Interviewer: The target is a CoA-binding domain-containing protein from Candidatus Komeilibacteria.

Target sequence: MNIAVVGASNNPDKYGNTIVRHLLADGHTVYPVNPKEKIILGSPCYRKVGDIESNVDVVDIVVPPKITLKVLRHIRSLGRLNVWIQPGAESRDVISYLERHSDDFGIITYNQCIMTSLDRVYPNAVTA

Starting binder: RISFGGEVEFEGLSPAFVRELQRLLTRWYRESKSLAAIRARYDAVIRERLSEAEQRRARRSIEELFHQTMARLQAEDWN

The two are predicted to dock like this:
Amino acid sequence: MNIAVVGASNNPDKYGNTIVRHLLADGHTVYPVNPKEKIILGSPCYRKVGDIESNVDVVDIVVPPKITLKVLRHIRSLGRLNVWIQPGAESRDVISYLERHSDDFGIITYNQCIMTSLDRVYPNAVTA
Amino acid sequence: RISFGGEVEFEGLSPAFVRELQRLLTRWYRESKSLAAIRARYDAVIRERLSEAEQRRARRSIEELFHQTMARLQAEDWN
Repeated sequence: MNIAVVGASNNPDKYGNTIVRHLLADGHTVYPVNPKEKIILGSPCYRKVGDIESNVDVVDIVVPPKITLKVLRHIRSLGRLNVWIQPGAESRDVISYLERHSDDFGIITYNQCIMTSLDRVYPNAVTA
Repeated sequence: RISFGGEVEFEGLSPAFVRELQRLLTRWYRESKSLAAIRARYDAVIRERLSEAEQRRARRSIEELFHQTMARLQAEDWN
């Protein structure tokens, strides 16, 4: 799959690093997104999801809840993207926002980690 | 459109053991912020308390519990 990771990090003690390493090891294409970095784990880093010229199958969001809301507002303008809100990146406000605007997104996933549950939500994407 | 949310069940792990693991992870995180060091301790407890067959049956739950707990503890540091 082609996966954008918003909140990607070069710090090995942050989940933005662990997630990128895991997805790359599983053979996915990863587009790291972090406005403060130029390169993450050897890949060019994007300032925002909208800067990614290639197809994005899912946007994985691993930033604080207030930043999650900003990212979701940006994504809505890009088309109906699939979004995955990581544990810790969600809040009542984030979930309410997604519910109110659900028609502007594809598959919405939350309250589970992409590293353990990607194949349950996207069962055919792993093997294609 | 399809949405995936709600409570994650930890299949193959008893609720009491889940709570014990969460308490351990929380304590270890407060002692050190090293994800790798905490993972090593977690894996050792799993190997001590579960047979290999039990570990295979609960593998997804063992991983999900670790990542959910640690990600949420890290999120508290963001604020």

Designer: Every structure and binding effect here is predicted from modelled interfaces rather than measured.

Interviewer: The first step mutates the binder with S34→R and E64→Y. Where is it predicted to land relative to the parent, the best design so far?

Designer: Far below, with no reliable binding pose. Loop residue S34 only grazes target D13, but E64, in helix 3, lies against target Q112 and C113 and hydrogen-bonds to T116 and the C113 backbone. Tyrosine may not fit that polar niche, though either mutation could be responsible.

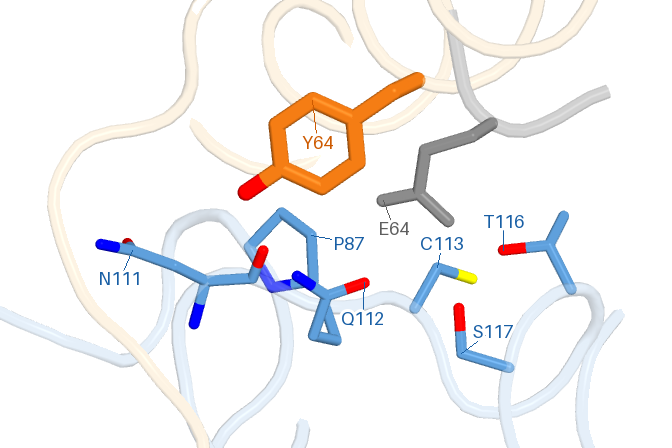
E64→Y near target Q112, C113 and T116, with the old side chain gray, the new one orange and target residues blue. In every panel, a dashed line is a polar contact in that particular model; only those that persist from model to model count as bonds in the text.

Interviewer: Does A75→L, in helix 3, make a stronger or weaker predicted binder?

Designer: A much stronger one, and it becomes the parent. Alanine reaches only target G88, while leucine also meets V62, V63 and A89. It probably fills a hydrophobic hollow, outweighing a lost contact between binder A71 and target P87.

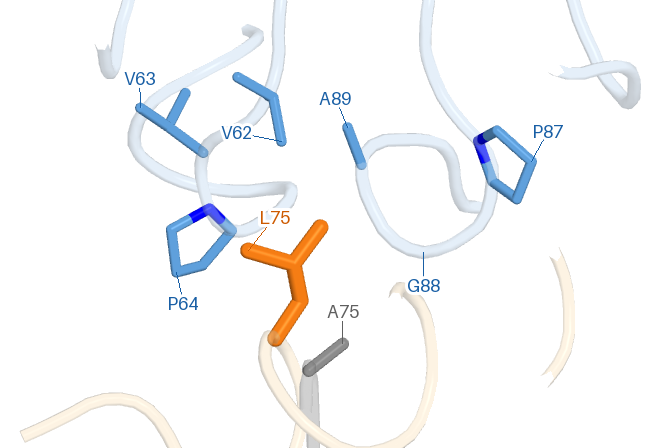
A75→L among target V62, V63, G88 and A89.

Interviewer: Is predicted binding worse or better with S3→I and W78→Y?

Designer: Neither, so the parent stays. In the opening loop, I3 rests against target I108 and Y110, and the backbone bond to I108 passes from S3 to binder I2. In helix 3, the smaller Y78 keeps target P64 but loses V63.

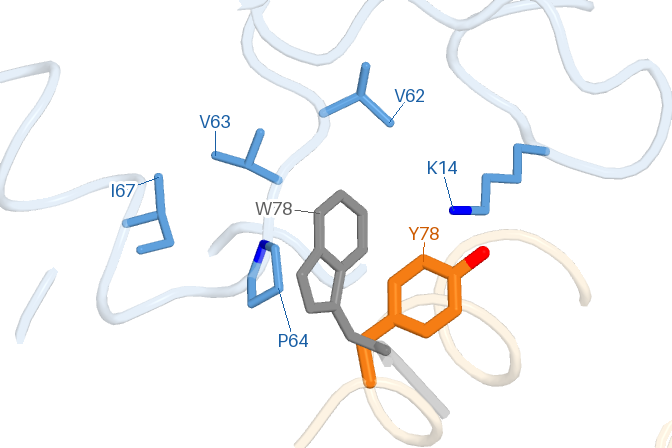
W78→Y beside target V63 and P64.

Interviewer: True or false: G5→Y with E63→L weakens predicted binding.

Designer: True. Loop residue G5 brushes target Y110 and Q112, while tyrosine finds no lasting partner. Position 63, in helix 3, only skims target T116 either way. Binder F4 loses its backbone bond to Y110, so the loop may need glycine's flexibility.

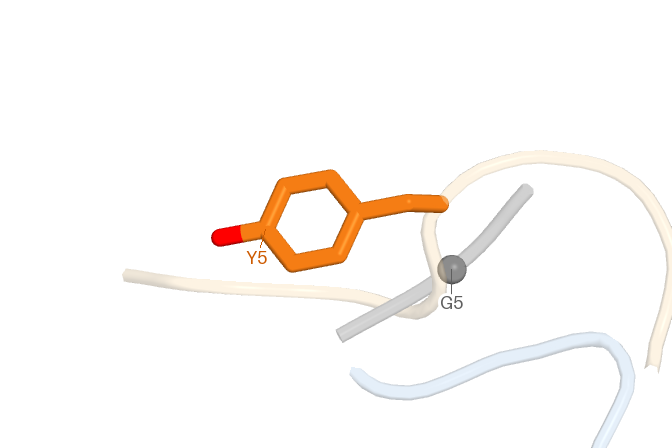
G5→Y, with the old binder laid onto the new pose and no target residue close enough to draw.

Interviewer: Where do the predictions place R1→L with L35→Y?

Designer: Far below the parent, without a dependable pose. R1, at the chain's tip, makes a backbone bond to target S102 but sits near the like-charged R80. L35, in helix 2, touches target D13 and Y15 and bonds to D13 through its backbone. Tyrosine might crowd that spot, but the cause is unresolved.

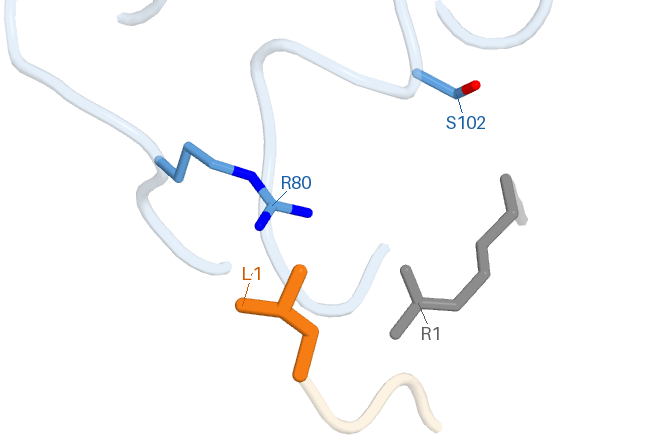
R1→L near target R80 and S102, with the variant laid onto the earlier pose.

Interviewer: Is the variant with E64→H and M70→R expected to be stronger or weaker?

Designer: Much weaker, with no trustworthy pose. Histidine may be unable to reproduce glutamate's bonds to target C113 and T116. Further along helix 3, arginine puts a charge where methionine lies against the ring of target Y15. Either could hurt.

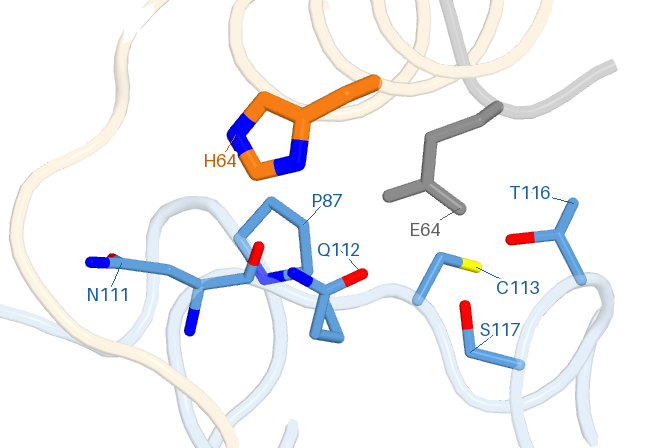
E64→H near target Q112, C113 and T116.

Interviewer: Do E64→L and Q74→V make modelled binding worse or better?

Designer: Worse. L64 merely touches target T116, without glutamate's hydrogen bonds. V74, also in helix 3, keeps contact with target K14 but loses glutamine's bonds to the D13 and Y15 backbone. Both sites seem to want polar side chains.

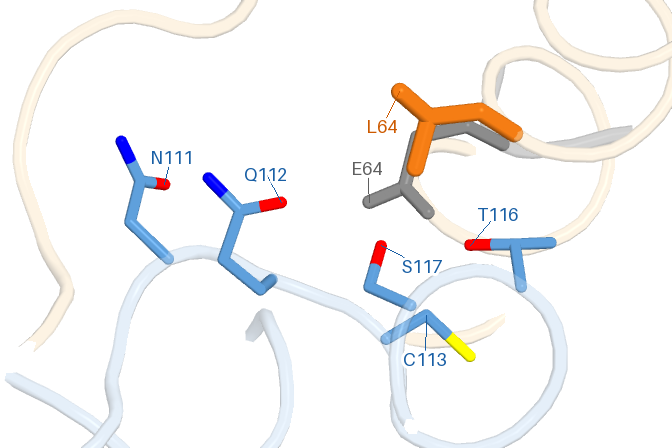
E64→L beside target C113 and T116.

Interviewer: True or false: L35→P with A71→L gives a weaker predicted binder.

Designer: False, it is stronger and becomes the parent. In helix 3, A71 touches only target Y15, whereas leucine also reaches P87 and C113, plausibly filling a nonpolar gap. P35 still touches target D13 but gives up Y15 and the backbone bond.

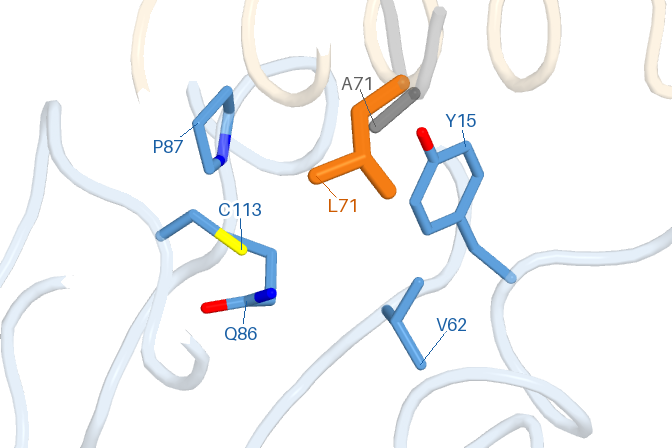
A71→L among target Y15, P87 and C113.

Interviewer: Where should E64→W with Q68→Y land against this parent?

Designer: Below it, by prediction. Tryptophan spreads over target P87, N111, Q112 and C113 but lacks glutamate's hydrogen bonds. Y68, a helical turn away, touches P87 as glutamine does, and binder R72 loses its bond to N111. Bulk seems a poor substitute for polar pairing here.

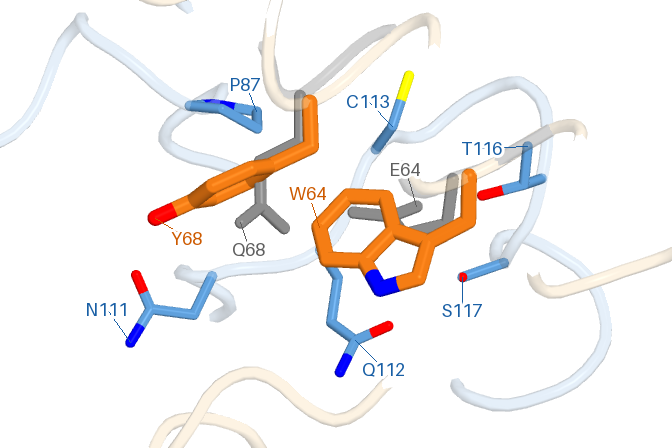
E64→W and Q68→Y near target P87, N111, Q112 and C113.

Interviewer: Do V8→Y and W78→Y make a stronger or weaker predicted binder?

Designer: Neither, and the parent stands. Loop position 8 trades target N111 for Q112, and Y78 again holds P64 without V63. Neither seems to add much, although their effects could cancel.

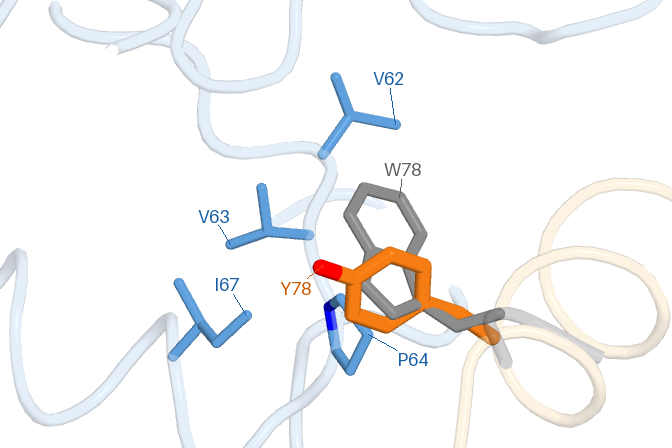
W78→Y near target V63 and P64.

Interviewer: Is predicted binding worse or better with R60→S and H67→M, both in helix 3?

Designer: Far worse. Serine is uncharged and too short to keep arginine's salt bridge with target D119 or its bond to the T116 backbone. M67 touches target M115 and T116 but loses histidine's hydrogen bond to Y15. Binder E64 also loses its bond to C113, suggesting these polar contacts support one another.

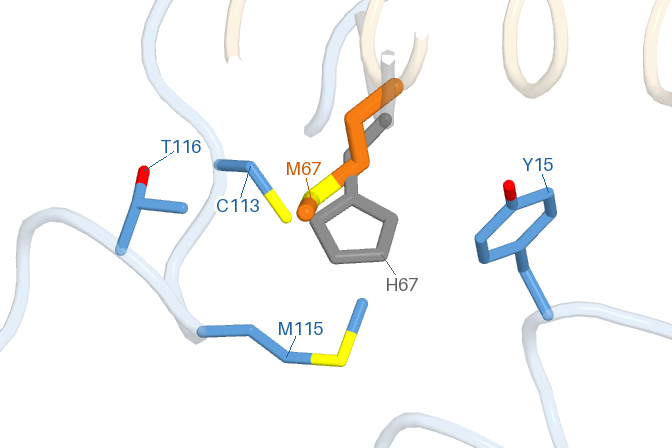
H67→M near target Y15, C113, M115 and T116.

Interviewer: True or false: reverting with P35→L weakens predicted binding.

Designer: False, it hardly shifts, so proline stays. Leucine regains target Y15 alongside D13, to no apparent benefit. This variant also isolates A71→L, implying that it supplies the earlier gain.

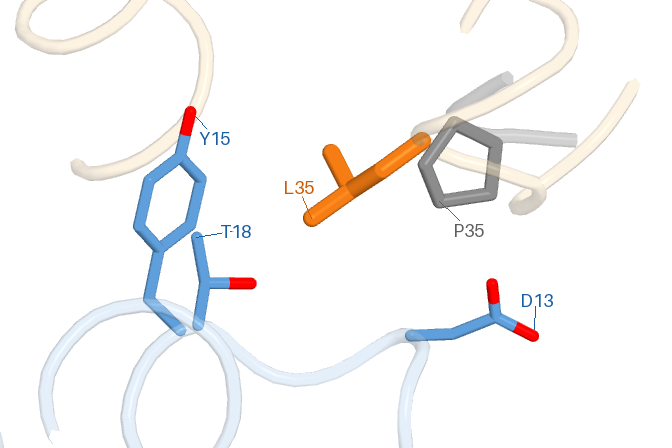
P35→L beside target D13 and Y15.

Interviewer: Where do the predictions put R72→P, in helix 3?

Designer: Below the parent. Proline keeps contact with target P87 and G88 but loses the salt bridge to E90 and the hydrogen bond to N111. It may also distort the helix, since binder Q74 rearranges its contacts.

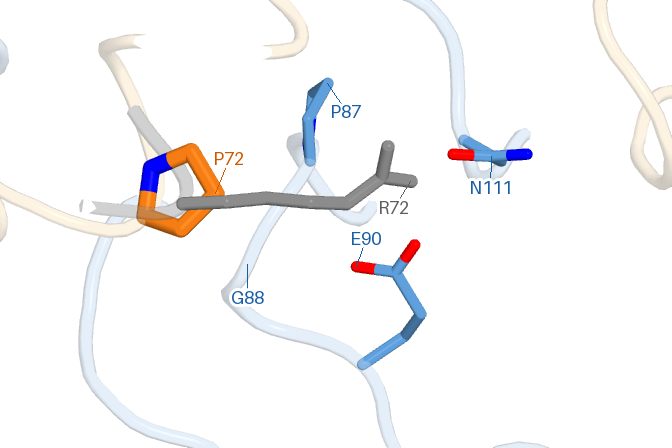
R72→P near target P87, G88, E90 and N111.

Interviewer: Is V8→S expected to be stronger or weaker?

Designer: About equal, so valine stays. Serine scarcely reaches target N111, which valine rests against, while binder Q68 gains a bond to that residue's backbone. Valine's contact appears dispensable.

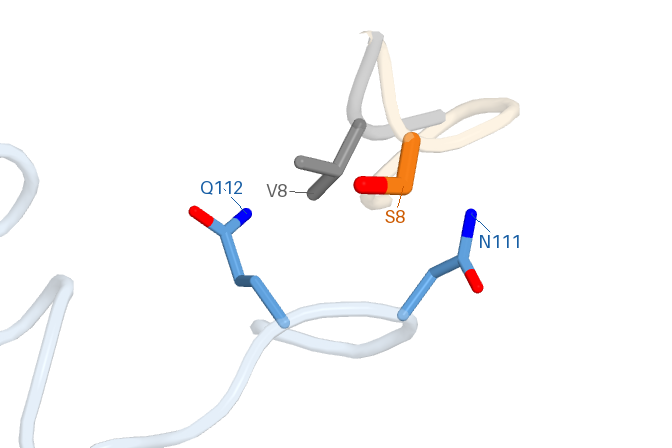
V8→S near target N111 and Q112.

Interviewer: Does S3→Y make modelled binding worse or better?

Designer: Neither, and it is not kept. Serine only brushes target I107 and I108, and tyrosine only I108. With isoleucine also tolerated earlier, this side chain probably matters little.

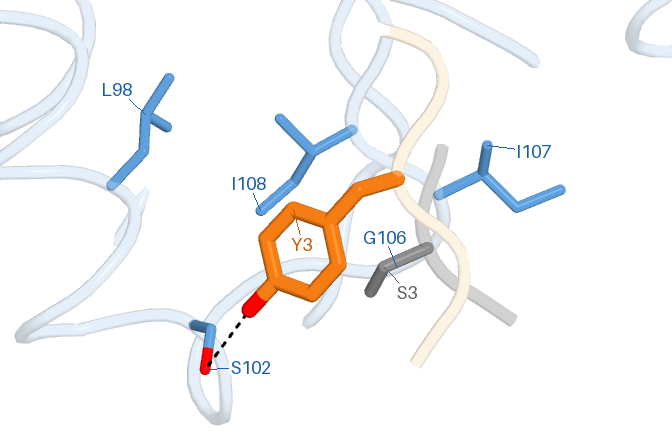
S3→Y near target I107 and I108.

Interviewer: True or false: L71→Y with R72→S weakens predicted binding.

Designer: True, severely, and no convincing pose emerges. Tyrosine may be too large for leucine's space among target Y15, P87 and C113, while serine cannot replace arginine's salt bridge to E90. Their shares of the loss are unknown.

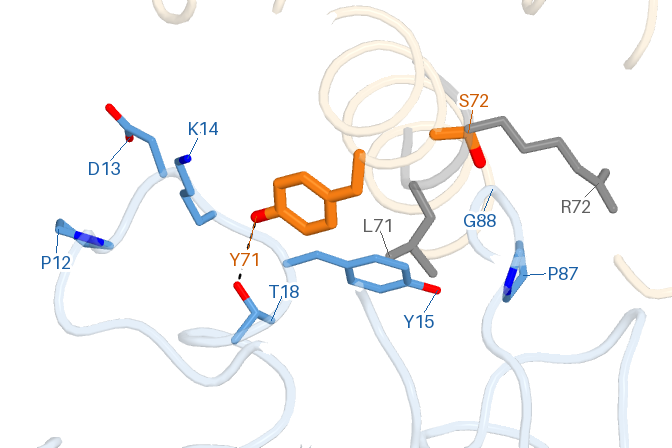
L71→Y and R72→S, with target Y15, P87 and G88.

Interviewer: Where is R60→W with L75→K predicted to land?

Designer: Far below the parent, in a shifted pose. W60 has no stable contact, forfeiting the salt bridge to target D119. K75 leaves the hollow at V62, V63, G88 and A89 and just grazes P64, probably because burying a charge there is costly.

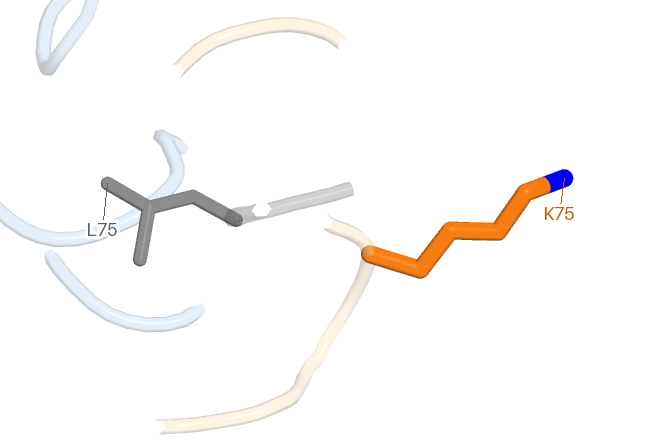
L75→K, with the old binder laid onto the new pose and no target residue close enough to draw.

Interviewer: Do F4→L and Q74→I give a stronger or weaker predicted binder?

Designer: A weaker one. In the opening loop, L4 keeps the backbone bond to target I108 but swaps phenylalanine's contacts with I107 and V121 for Y110. I74 touches target Y15 but cannot hydrogen-bond as glutamine does. Both losses may contribute.

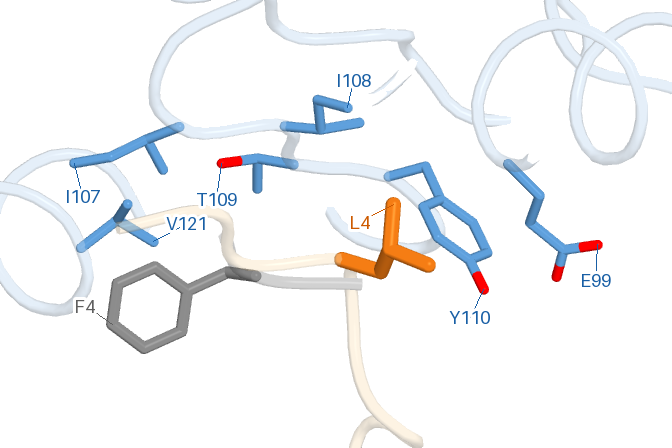
F4→L among target I107, I108, Y110 and V121.

Interviewer: Is predicted binding worse or better with I2→Q and V8→Y?

Designer: Better, and both are kept. I2 only skims target G106 through I108, whereas Q2 pairs backbone to backbone with I108. Y8 moves from target N111 to Q112 and hydrogen-bonds to R120. Binder F4 and Q68 gain bonds too. The loop may be better seated, but neither mutation earns sole credit: V8→Y with W78→Y shows no gain.

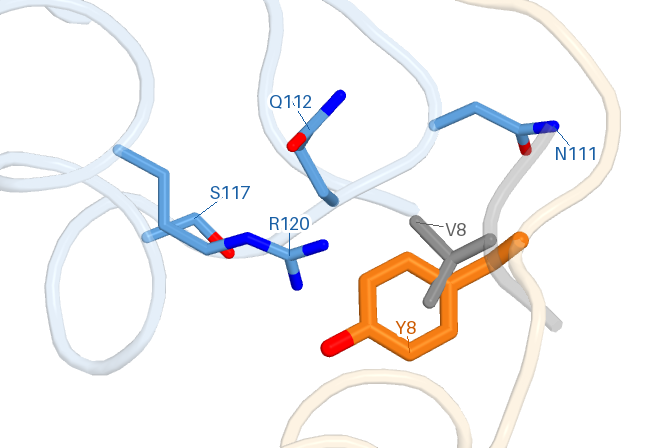
V8→Y near target N111, Q112 and R120.

Interviewer: Which design comes out best overall?

Designer: That one, carrying I2→Q, V8→Y, L35→P, A71→L and A75→L. It has a confidently modelled interface and is predicted to bind far better than the start.

Final binder: RQSFGGEYEFEGLSPAFVRELQRLLTRWYRESKSPAAIRARYDAVIRERLSEAEQRRARRSIEELFHQTMLRLQLEDWN

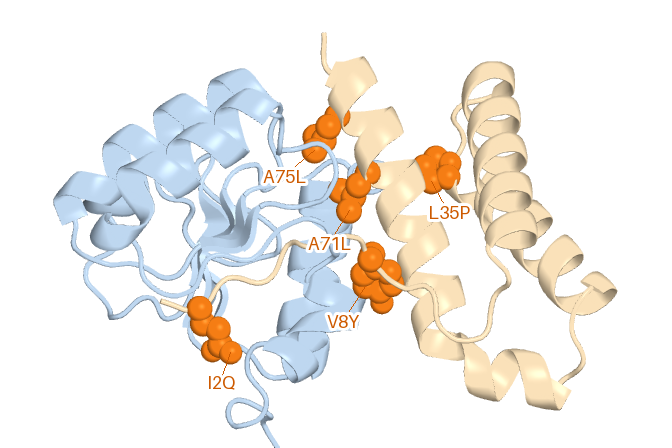
The final complex, with the target pale blue, the binder pale orange and side chains that differ from the start as orange spheres.

Interviewer: What does this target want from a binder?

Designer: The predictions favor a helix 3 that combines hydrophobic fit with polar anchors. The clearest gains come from leucine at binder position 75, against target V62, V63, G88 and A89, and at 71, against Y15, P87 and C113.

Around them, the predictions favor keeping R60 and R72 for salt bridges to target D119 and E90, E64 for bonds to C113 and T116, H67 for Y15, and Q74 for the D13 and Y15 backbone. Of these anchors, only R72 is mutated alone, so the others are less certain.

The opening loop does best pairing its backbone with target I108 and Y110, with phenylalanine at 4, glycine at 5, and Q2 and Y8 together. Binder positions 3, 8 and 78 tolerate some variety, and 35 accepts leucine or proline. The predictions argue against proline at 72 and, more tentatively, a charge at 75, tyrosine at 71, or trading the polar anchors for greasy or bulky side chains.